The target is the Holliday junction branch migration complex subunit RuvA, from Clostridiaceae.

Target sequence: MFEYIKGKVSDVIIDKIIIEVGGIGYRIFSSINSAANIKQGDNVTVFTHFVLKEDEISLYGFITRKELDMFQKLISVSKVGPKVAISILSTYSPESLANNIMNNNIANISKAPGVGKKTAERIILELKDKVKHYGLELDYDSGLDYSSSNDEVVDALISLGYHRQEAERILSSIKDNNLTTEEMIKEALKLLMK

Starting nanobody sequence: QVQLQESGGGLVQPGGSLRLSCAASGFTISNSFMYWVRQAPEKGLEWVSTIYLGINRIYYADSVKGRFTVSRDNAKNTLYLQMNSLKPEDAAQYYCAKDDYSSSSSEIYYRGQGTQVTVSS

Structure prediction before any mutation:
């Protein structure tokens, strides 16, 4: 129904965005990642998913189409509703989530509030073949968490006496892309120590 | 039962500092999205900070960025807000809040009673 809403942000409270268009304030439920990147007074485009049910009329929306696309994939999974999908997208970027799905990382997916082991397994099973394209473009600007921390991991390994090329090679061989900086350093050291 | 209790508010001069605490019970703070919000008299609720400690992600409103810092003590299940270089516009009732996203329906945020921060010359 609604593809996107373009207007002036009249309010942002936690995970709710209020966009005014022609004197109408649209309440849009969003991820923390989307909501944190906008402020009152901004002119924005929010890509939306409209829900019409017997007891609910709701707008869900995100500041990128990539995030909306992942949201729609998540809610297609049995037992995954919009609230749980927003929790997952508030925990992980679409790229990071796709990597966790492709690598069968149940533990990381379960870190999202409201996601247990069974739900994480179901997400992986149903989406594994549908999310491969998220990592192909090397989205260096949207990976705020662990992508930007790779330089910190390389720098830490160099300070410990390893050569840059050796550090980068080892990091490229690590398949779990949703590790913290400390976890990445530990894993790289395990591979480098002989 | 989820409970949140804020403390550490008080009267401070412009440019001064305060440290707010949010003691949590009934859940583990590292397993939830946590928030600092504030409300000035006759104004709506204003977002201050969003925290997910499970992956150490912390976001700040532009109005407080660089002046306010969130920290935690996991052993005490307590979240902190260090407020430096306080301005008169920071005067408000401060709340910590929680939403765990476990409900399938619209949900109210859990919050405490709040703690008052007053900034006066």
């Amino acid at each position: 129904m609604f593809e996107y809403i373009k207007g002036k942000v009249s309010d942002v409270i936690i995970d709710k965005i209020i966009i005014e268009v022609g004197g109408i304030g649209y309440r849009i439920f969003s991820s923390i990642n989307s909501a944190a990147n906008i402020k009152q007074g901004d002119n924005v485009t929010v890509f939306t998913h409209f829900v019409l049910k017997e007891d609910e009329i709701s707008l869900y929306g995100f500041i990128t189409r990539k995030e909306l696309d992942m949201f729609q994939k998540l809610i297609s999974v049995s037992k995954v509703g919009p609230k749980v999908a927003i929790s997952i997208l508030s925990t992980y970027s679409p790229e990071s989530l796709a990597n966790n799905i492709m690598n069968n990382n149940i533990a990381n997916i379960s870190k999202a509030p409201g996601v247990g082991k069974k739900t994480a397994e179901r997400i992986i099973l149903e989406l594994k073949d549908k999310v491969k394209h998220y990592g192909l473009e090397l989205d260096y600007d949207s990976g705020l968490d662990y992508s930007s921390s790779n330089d910190e991991v390389v720098d830490a390994l160099i300070s410990l006496g390893y050569h840059r090329q050796e550090a980068e090679r080892i990091l490229s061989s690590i398949k779990d892309n949703n590790l913290t900086t400390e976890e990445m350093i530990k894993e790289a050291l395990k591979l480098l120590m002989k | 039962q989820v409970q949140l209790q804020e403390s550490g508010g008080g009267l401070v001069q412009p440019g001064g500092s305060l440290r707010l605490s949010c003691a949590a019970s009934g859940f583990t703070i590292s397993n939830s999205f946590m928030y600092w919000v504030r409300q000035a008299p006759e104004k709506g609720l204003e977002w201050v900070s969003t925290i997910y400690l499970g992956i150490n992600r912390i976001y700040y409103a532009d109005s407080v960025k660089g002046r306010f810092t969130v920290s935690r003590d996991n052993a005490k299940n307590t979240l902190y807000l260090q407020m430096n270089s306080l301005k008169p516009e920071d005067a408000a009732q401060y709340y910590c809040a929680k939403d765990d996203y476990s409900s399938s329906s619209s949900e109210i945020y859990y919050r405490g009673q709040g703690t008052q921060v007053t900034v006066s010359s």

Nothing here is measured in a lab: all structures and outcomes are computed predictions.

The first mutant has leucine in place of the binder's Tyr52 (numbering sequentially along the chain), proline in place of Asp99, and aspartate in place of both Ser104 and Glu107. With these changes, affinity for the target is predicted to increase. In CDR2, Leu52 still rests on the target's Thr91 and Pro113, but gives up the tyrosine's hydrogen bond to the backbone of target Lys111. In CDR3, Asp99 forms a salt bridge with target Lys83 while sitting near the like charge of target Asp15, and proline removes both interactions. Binder position 104 still has no lasting contact, and Asp107 only grazes the target. Relief of charge repulsion may contribute, but no single change can be credited. All four are carried forward.

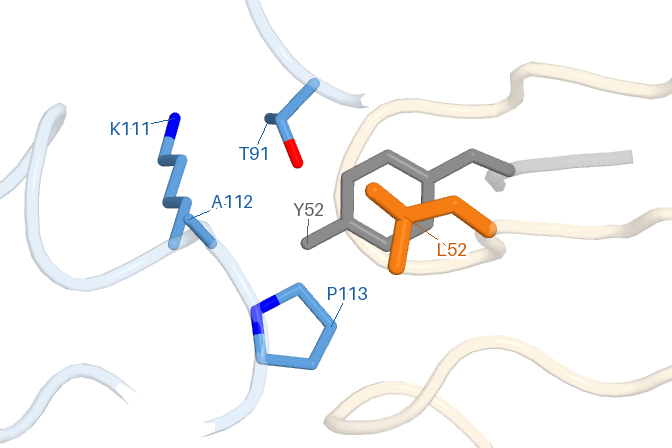
Leucine in place of Tyr52, with the old side chain in gray, the new one in orange, and target Thr91, Lys111, Ala112 and Pro113 in blue. Throughout, dashed lines are the polar contacts of just the one model drawn; some don't hold up in repeat predictions, and the text doesn't count them.

Tyrosine in place of the binder's Phe33, in CDR1, is predicted to be unfavorable for binding compared with the best design so far. The phenylalanine lies against the target's Ile32, Ser87, Ser90 and Pro113. Tyrosine keeps most of that packing and adds hydrogen bonds to target Ser90 and Thr91, but it leaves Ser87, and the binder's Leu52 comes away from target Thr91. New hydrogen bonds need not be a net gain: a hydroxyl must shed water to enter an interface, and here it may not repay that cost. Phe33 stays.

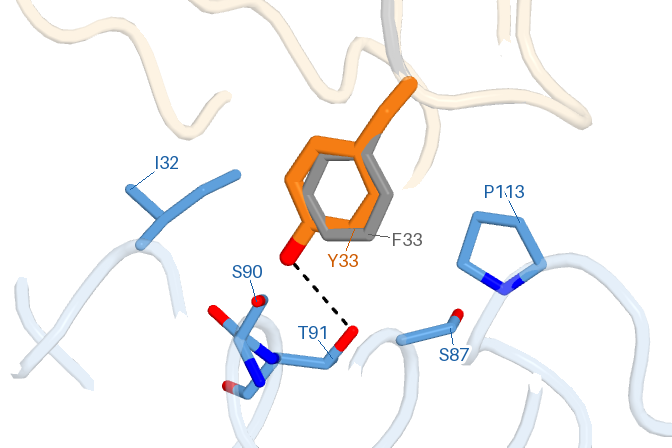
Tyrosine in place of Phe33, with the old binder laid onto the new pose, beside target Ile32, Ser87, Ser90, Thr91 and Pro113.

With histidine in place of the binder's Tyr59, in CDR2, computed binding comes out about equal to that of the best design so far. The tyrosine touches the target's Ile32 and Ala36 and hydrogen bonds to its Asn33, whereas the smaller histidine ring keeps only the contact with Ile32. This suggests that the lost interactions are worth little. With nothing gained, Tyr59 is retained.

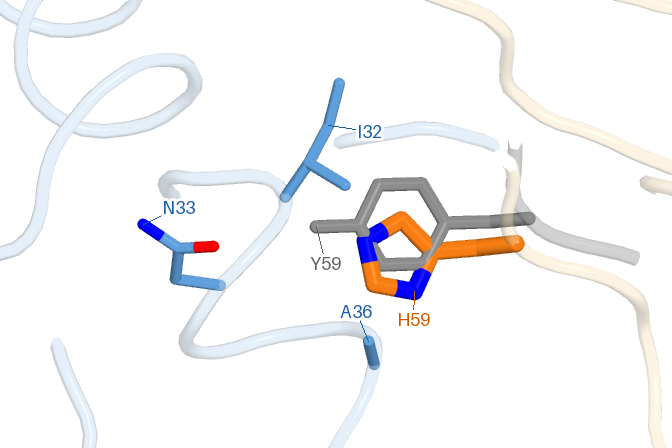
Histidine in place of Tyr59, near target Ile32, Asn33 and Ala36.

The next mutant has serine in place of Asn31, in CDR1; predicted binding to the target is preserved. Both of these small polar side chains merely brush the target's Pro113, so there is apparently little to lose or gain in the exchange. The design keeps Asn31.

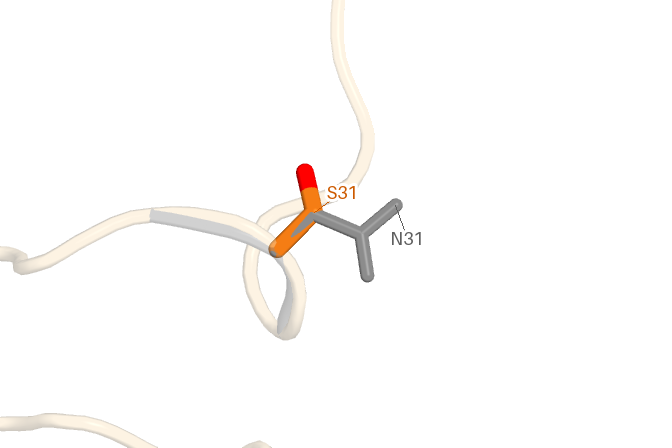
Serine in place of Asn31, with the old binder laid onto the new pose and no target residue close enough to draw.

If phenylalanine stands in place of Asp107, in CDR3, affinity is expected to stay put. The aspartate only skims the target's Lys16 and Phe29, while the aromatic ring settles against the target's Phe29, Tyr60, Lys83 and Ile86. The rest of the loop adjusts: binder Tyr101 gains contact with target Lys83, the backbone hydrogen bond to that lysine passes from binder Ser105 to Ser106, and Ser106 leaves target Phe29. Gains and losses may cancel, although the contacts do not really explain why the added packing brings no benefit. The change is not kept.

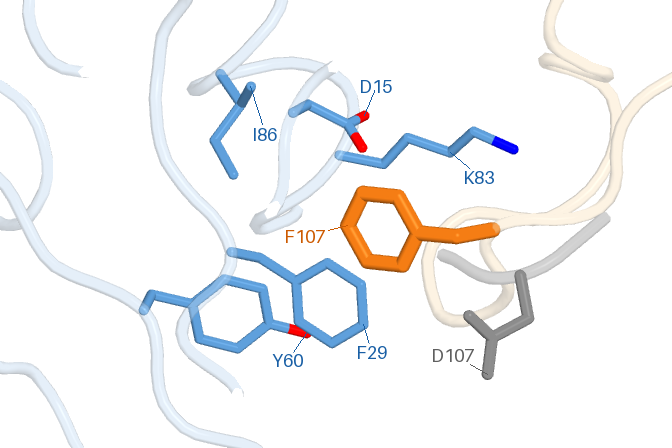
Phenylalanine in place of Asp107, with the old binder laid onto the new pose, among target Asp15, Phe29, Tyr60, Lys83 and Ile86.

Glycine in place of Ser32, in CDR1, is modelled as unfavorable for binding. Neither residue makes more than a glancing contact with the target's Pro113. The differences lie elsewhere, as binder Leu52 loses its hold on that proline and binder Tyr101 picks up target Lys83. Glycine allows a backbone more freedom, so one possible reason is a looser CDR1 that positions its neighbors less well. Ser32 remains.

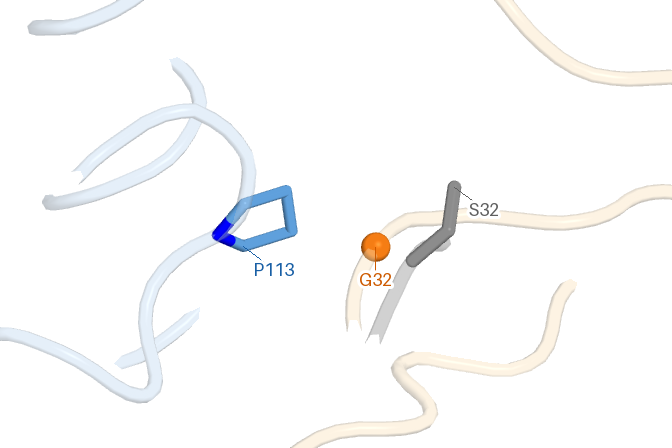
Glycine in place of Ser32, next to target Pro113.

With glutamate in place of the binder's Phe33, predicted binding comes out far weaker than for the best design so far. The mutant cannot be placed reliably on the target, so there are no new contacts to read. The phenylalanine covers an uncharged patch formed by the target's Ile32, Ser87, Ser90 and Pro113, and burying a carboxylate there without a positive partner would probably be costly. The change is dropped.

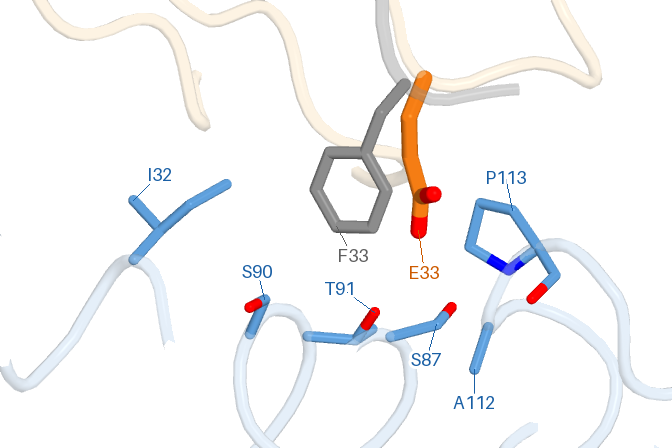
Glutamate in place of Phe33, with the mutant laid onto the earlier design's pose, near target Ile32, Ser87, Ser90, Thr91 and Pro113.

Another mutant of the binder combines lysine in place of Ser32, phenylalanine in place of Leu52, glutamine in place of Ser106 and lysine in place of Asp107; modelled binding is greatly diminished. In the best design so far, Leu52 sits against target Thr91 and Pro113 and Ser106 against target Phe29, while the other two residues touch only lightly. No dependable bound arrangement emerges for the mutant. Every replacement is larger, and the added positive charge could meet target lysines such as Lys16. Crowding and repulsion are therefore both plausible, but they cannot be separated. None of these changes is kept.

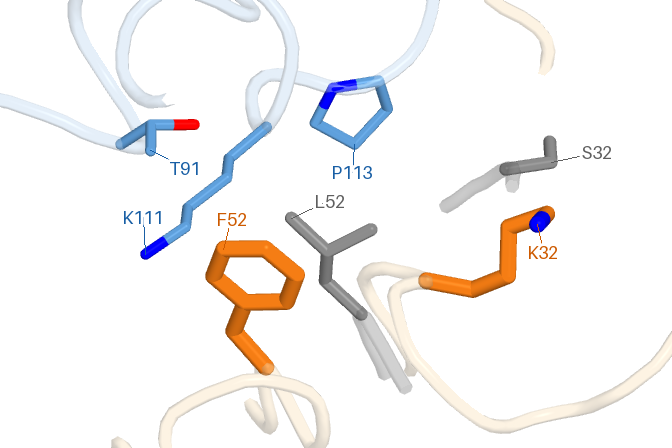
Phenylalanine in place of Leu52 and lysine in place of Ser32, with target Thr91, Lys111 and Pro113.

When CDR3 takes alanine in place of Tyr101, aspartate in place of Ser103, glycine in place of Ser105 and arginine in place of Ser106, affinity is expected to decrease. Tyr101 lies on the target's Pro113 and Gly114, whereas alanine finds no lasting partner. Gly105 lacks the backbone hydrogen bond that the serine makes to target Lys83. Arg106 trades packing on target Phe29 for a faint touch on Lys83, and Asp103 just reaches target Val84. The loop seems to loosen in several places at once, so this mutant alone cannot apportion the loss. It is set aside.

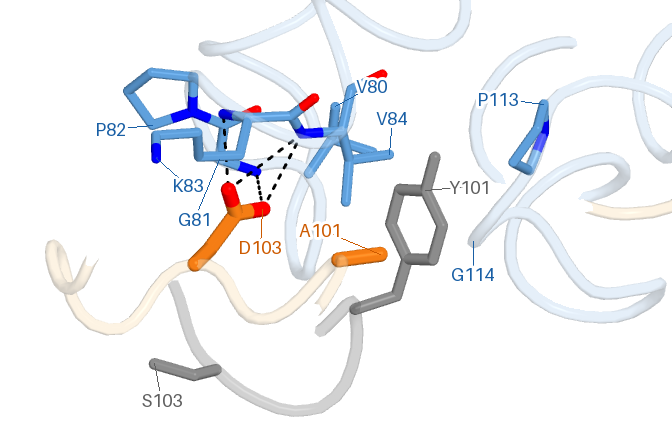
Alanine in place of Tyr101 and aspartate in place of Ser103, with target residues including Lys83, Val84, Pro113 and Gly114.

Threonine in place of the binder's Tyr101 is computed to be unfavorable for binding. The ring's contacts with target Pro113 and Gly114 disappear, and the threonine only grazes target Lys83. Binder Ser103 gains a backbone hydrogen bond to that lysine, evidently without making up the difference. Since threonine also carries a hydroxyl, the likely missing ingredients are the reach and flat surface of the ring. Tyr101 stays.

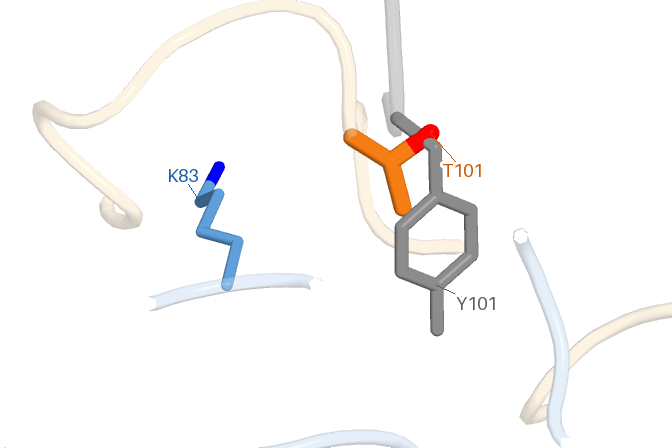
Threonine in place of Tyr101, with the old binder laid onto the new pose, beside target Lys83.

With asparagine in place of the binder's Phe33, leucine in place of Tyr35, glutamate in place of Ile55 and threonine in place of Asp104, predicted binding comes out much weaker than for the best design so far. Before the changes, Phe33 covers the patch around target Ile32 and Pro113, Tyr35 meets target Ile14, and Ile55 leans on target Thr91 and Lys111, while Asp104 has no regular partner. The mutant yields no trustworthy complex. Replacing nonpolar packing residues with polar or charged ones is a reasonable suspect, though no single change is isolated. All four are discarded.

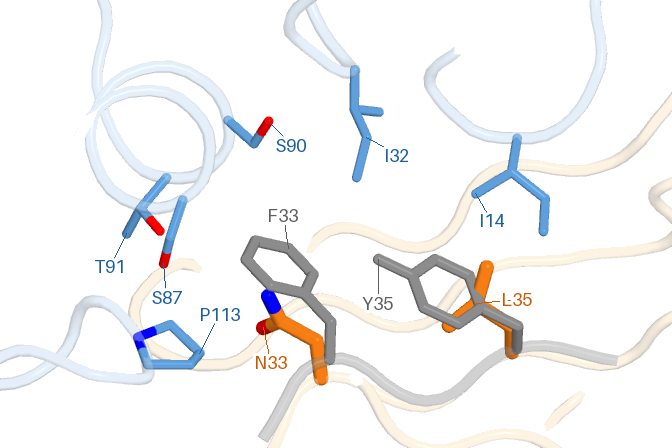
Asparagine in place of Phe33 and leucine in place of Tyr35, laid onto the earlier design's pose, with target Ile14, Ile32, Ser87, Ser90, Thr91 and Pro113.

In the mutant with glycine in place of the binder's Tyr101, computed binding is diminished. With no side chain, this position no longer reaches the target's Pro113 and Gly114. Along CDR3, Ser105 loses its backbone hydrogen bond to target Lys83 and Ser106 leaves target Phe29, while Asp104 meets target Lys83 and Tyr109 meets target Ile14. The rearranged loop apparently cannot compensate for the missing ring, and the tyrosine is retained.

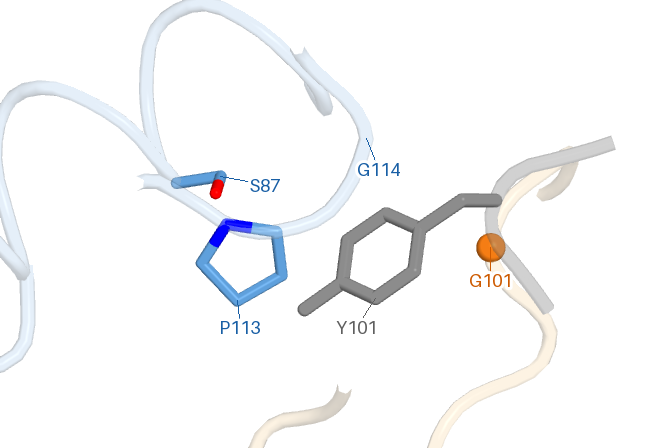
Glycine in place of Tyr101, near target Ser87, Pro113 and Gly114.

Given leucine in place of the binder's Phe33, affinity is predicted to increase. Leucine keeps the contact with target Pro113 but gives up the target's Ile32, Ser87 and Ser90. Around it, binder Leu52 moves from target Thr91 to Ile32, binder Asn31 comes against target Lys111, and binder Tyr101 gains target Lys83, although framework Val37 loses target Ile14. A smaller side chain that is still nonpolar may let the surrounding loops seat better, a reading consistent with the setbacks from the more polar tyrosine and glutamate. Leu33 joins the best design so far.

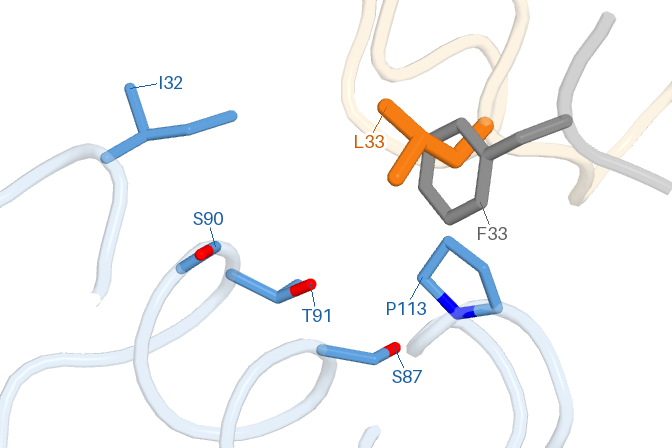
Leucine in place of Phe33, among target Ile32, Ser87, Ser90, Thr91 and Pro113.

Tyrosine in place of Thr50, in CDR2, is predicted to be favorable for binding. The threonine reaches only the target's Ile32, while the longer aromatic side chain spans both Ile14 and Ile32. Binder Leu52 loses contact with target Ile32, and a salt bridge between binder Asp107 and target Lys16 also goes. Covering both nonpolar isoleucines with one ring plausibly outweighs these losses. Tyr50 is carried forward.

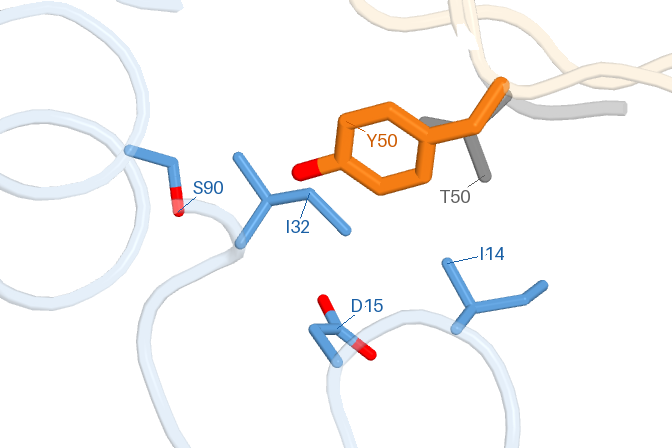
Tyrosine in place of Thr50, with target Ile14, Asp15, Ile32 and Ser90.

With glutamate in place of the binder's Asp107, restoring the starting residue, modelled binding comes out about equal to that of the best design so far. The aspartate lightly touches target Lys16 and Phe29, and the longer glutamate reaches target Arg27 to form a salt bridge. Such pairs often gain little when water competes for both charges, which may be the case here. Asp107 stays.

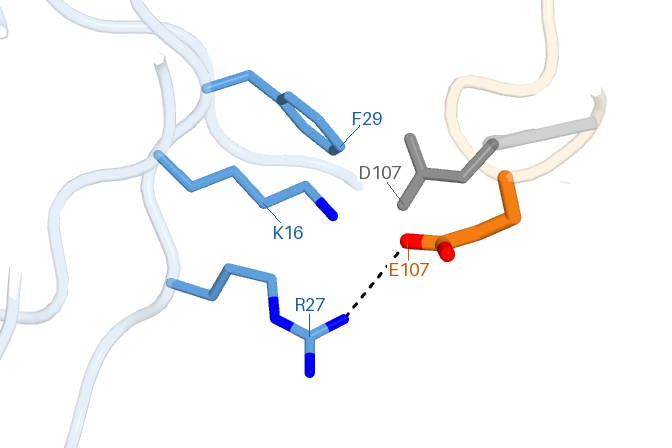
Glutamate in place of Asp107, beside target Lys16, Arg27 and Phe29.

In the mutant with alanine alone in place of the binder's Tyr101, predicted binding is sharply diminished. In the best design so far, the tyrosine lies across the target's Lys83, Ser87, Pro113 and Gly114. With only a methyl group left, the binder finds no convincing position on the target. Together with the threonine and glycine results, this suggests that the large ring anchors CDR3. The change is rejected.

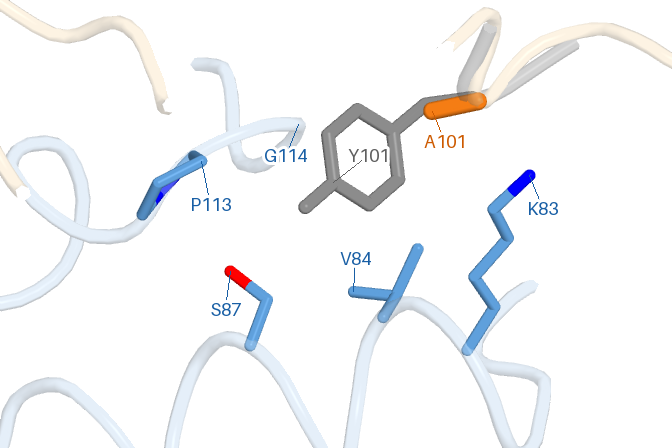
Alanine in place of Tyr101, with the mutant laid onto the earlier design's pose, near target Lys83, Val84, Ser87, Pro113 and Gly114.

The best design overall carries Leu33, Tyr50, Leu52, Pro99, Asp104 and Asp107. It is predicted to bind far better than the starting nanobody, although confidence in its modelled interface is only moderate.

Final sequence: QVQLQESGGGLVQPGGSLRLSCAASGFTISNSLMYWVRQAPEKGLEWVSYILLGINRIYYADSVKGRFTVSRDNAKNTLYLQMNSLKPEDAAQYYCAKPDYSSDSSDIYYRGQGTQVTVSS

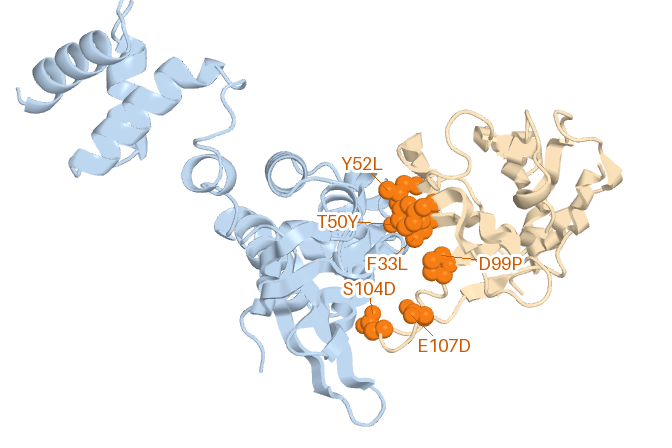
The whole final complex, with the target in pale blue, the binder in pale orange, and side chains that differ from the start as orange spheres.

The predictions favor a binder that covers the target's Ile14, Ile32 and Pro113 with nonpolar and aromatic surfaces. The binder's Tyr35 and Trp47 meet target Ile14, Tyr59 meets target Ile32, and a tyrosine at position 50 spans the two. Binder position 33 does best with a medium-sized nonpolar residue, leucine, which joins Leu52 on target Pro113, while binder Ile55 and Asn31 rest on target Lys111. In CDR3, the predictions favor the large ring of Tyr101, accompanied by backbone hydrogen bonds from Asp100, Ser103 and Ser106 to target Lys83.

They disfavor polar or charged groups at binder position 33, small residues at 101 and glycine at 32. Binder positions 31, 59 and 107 tolerate the single changes tried, and neither extra packing nor a new salt bridge from 107 improves predicted binding.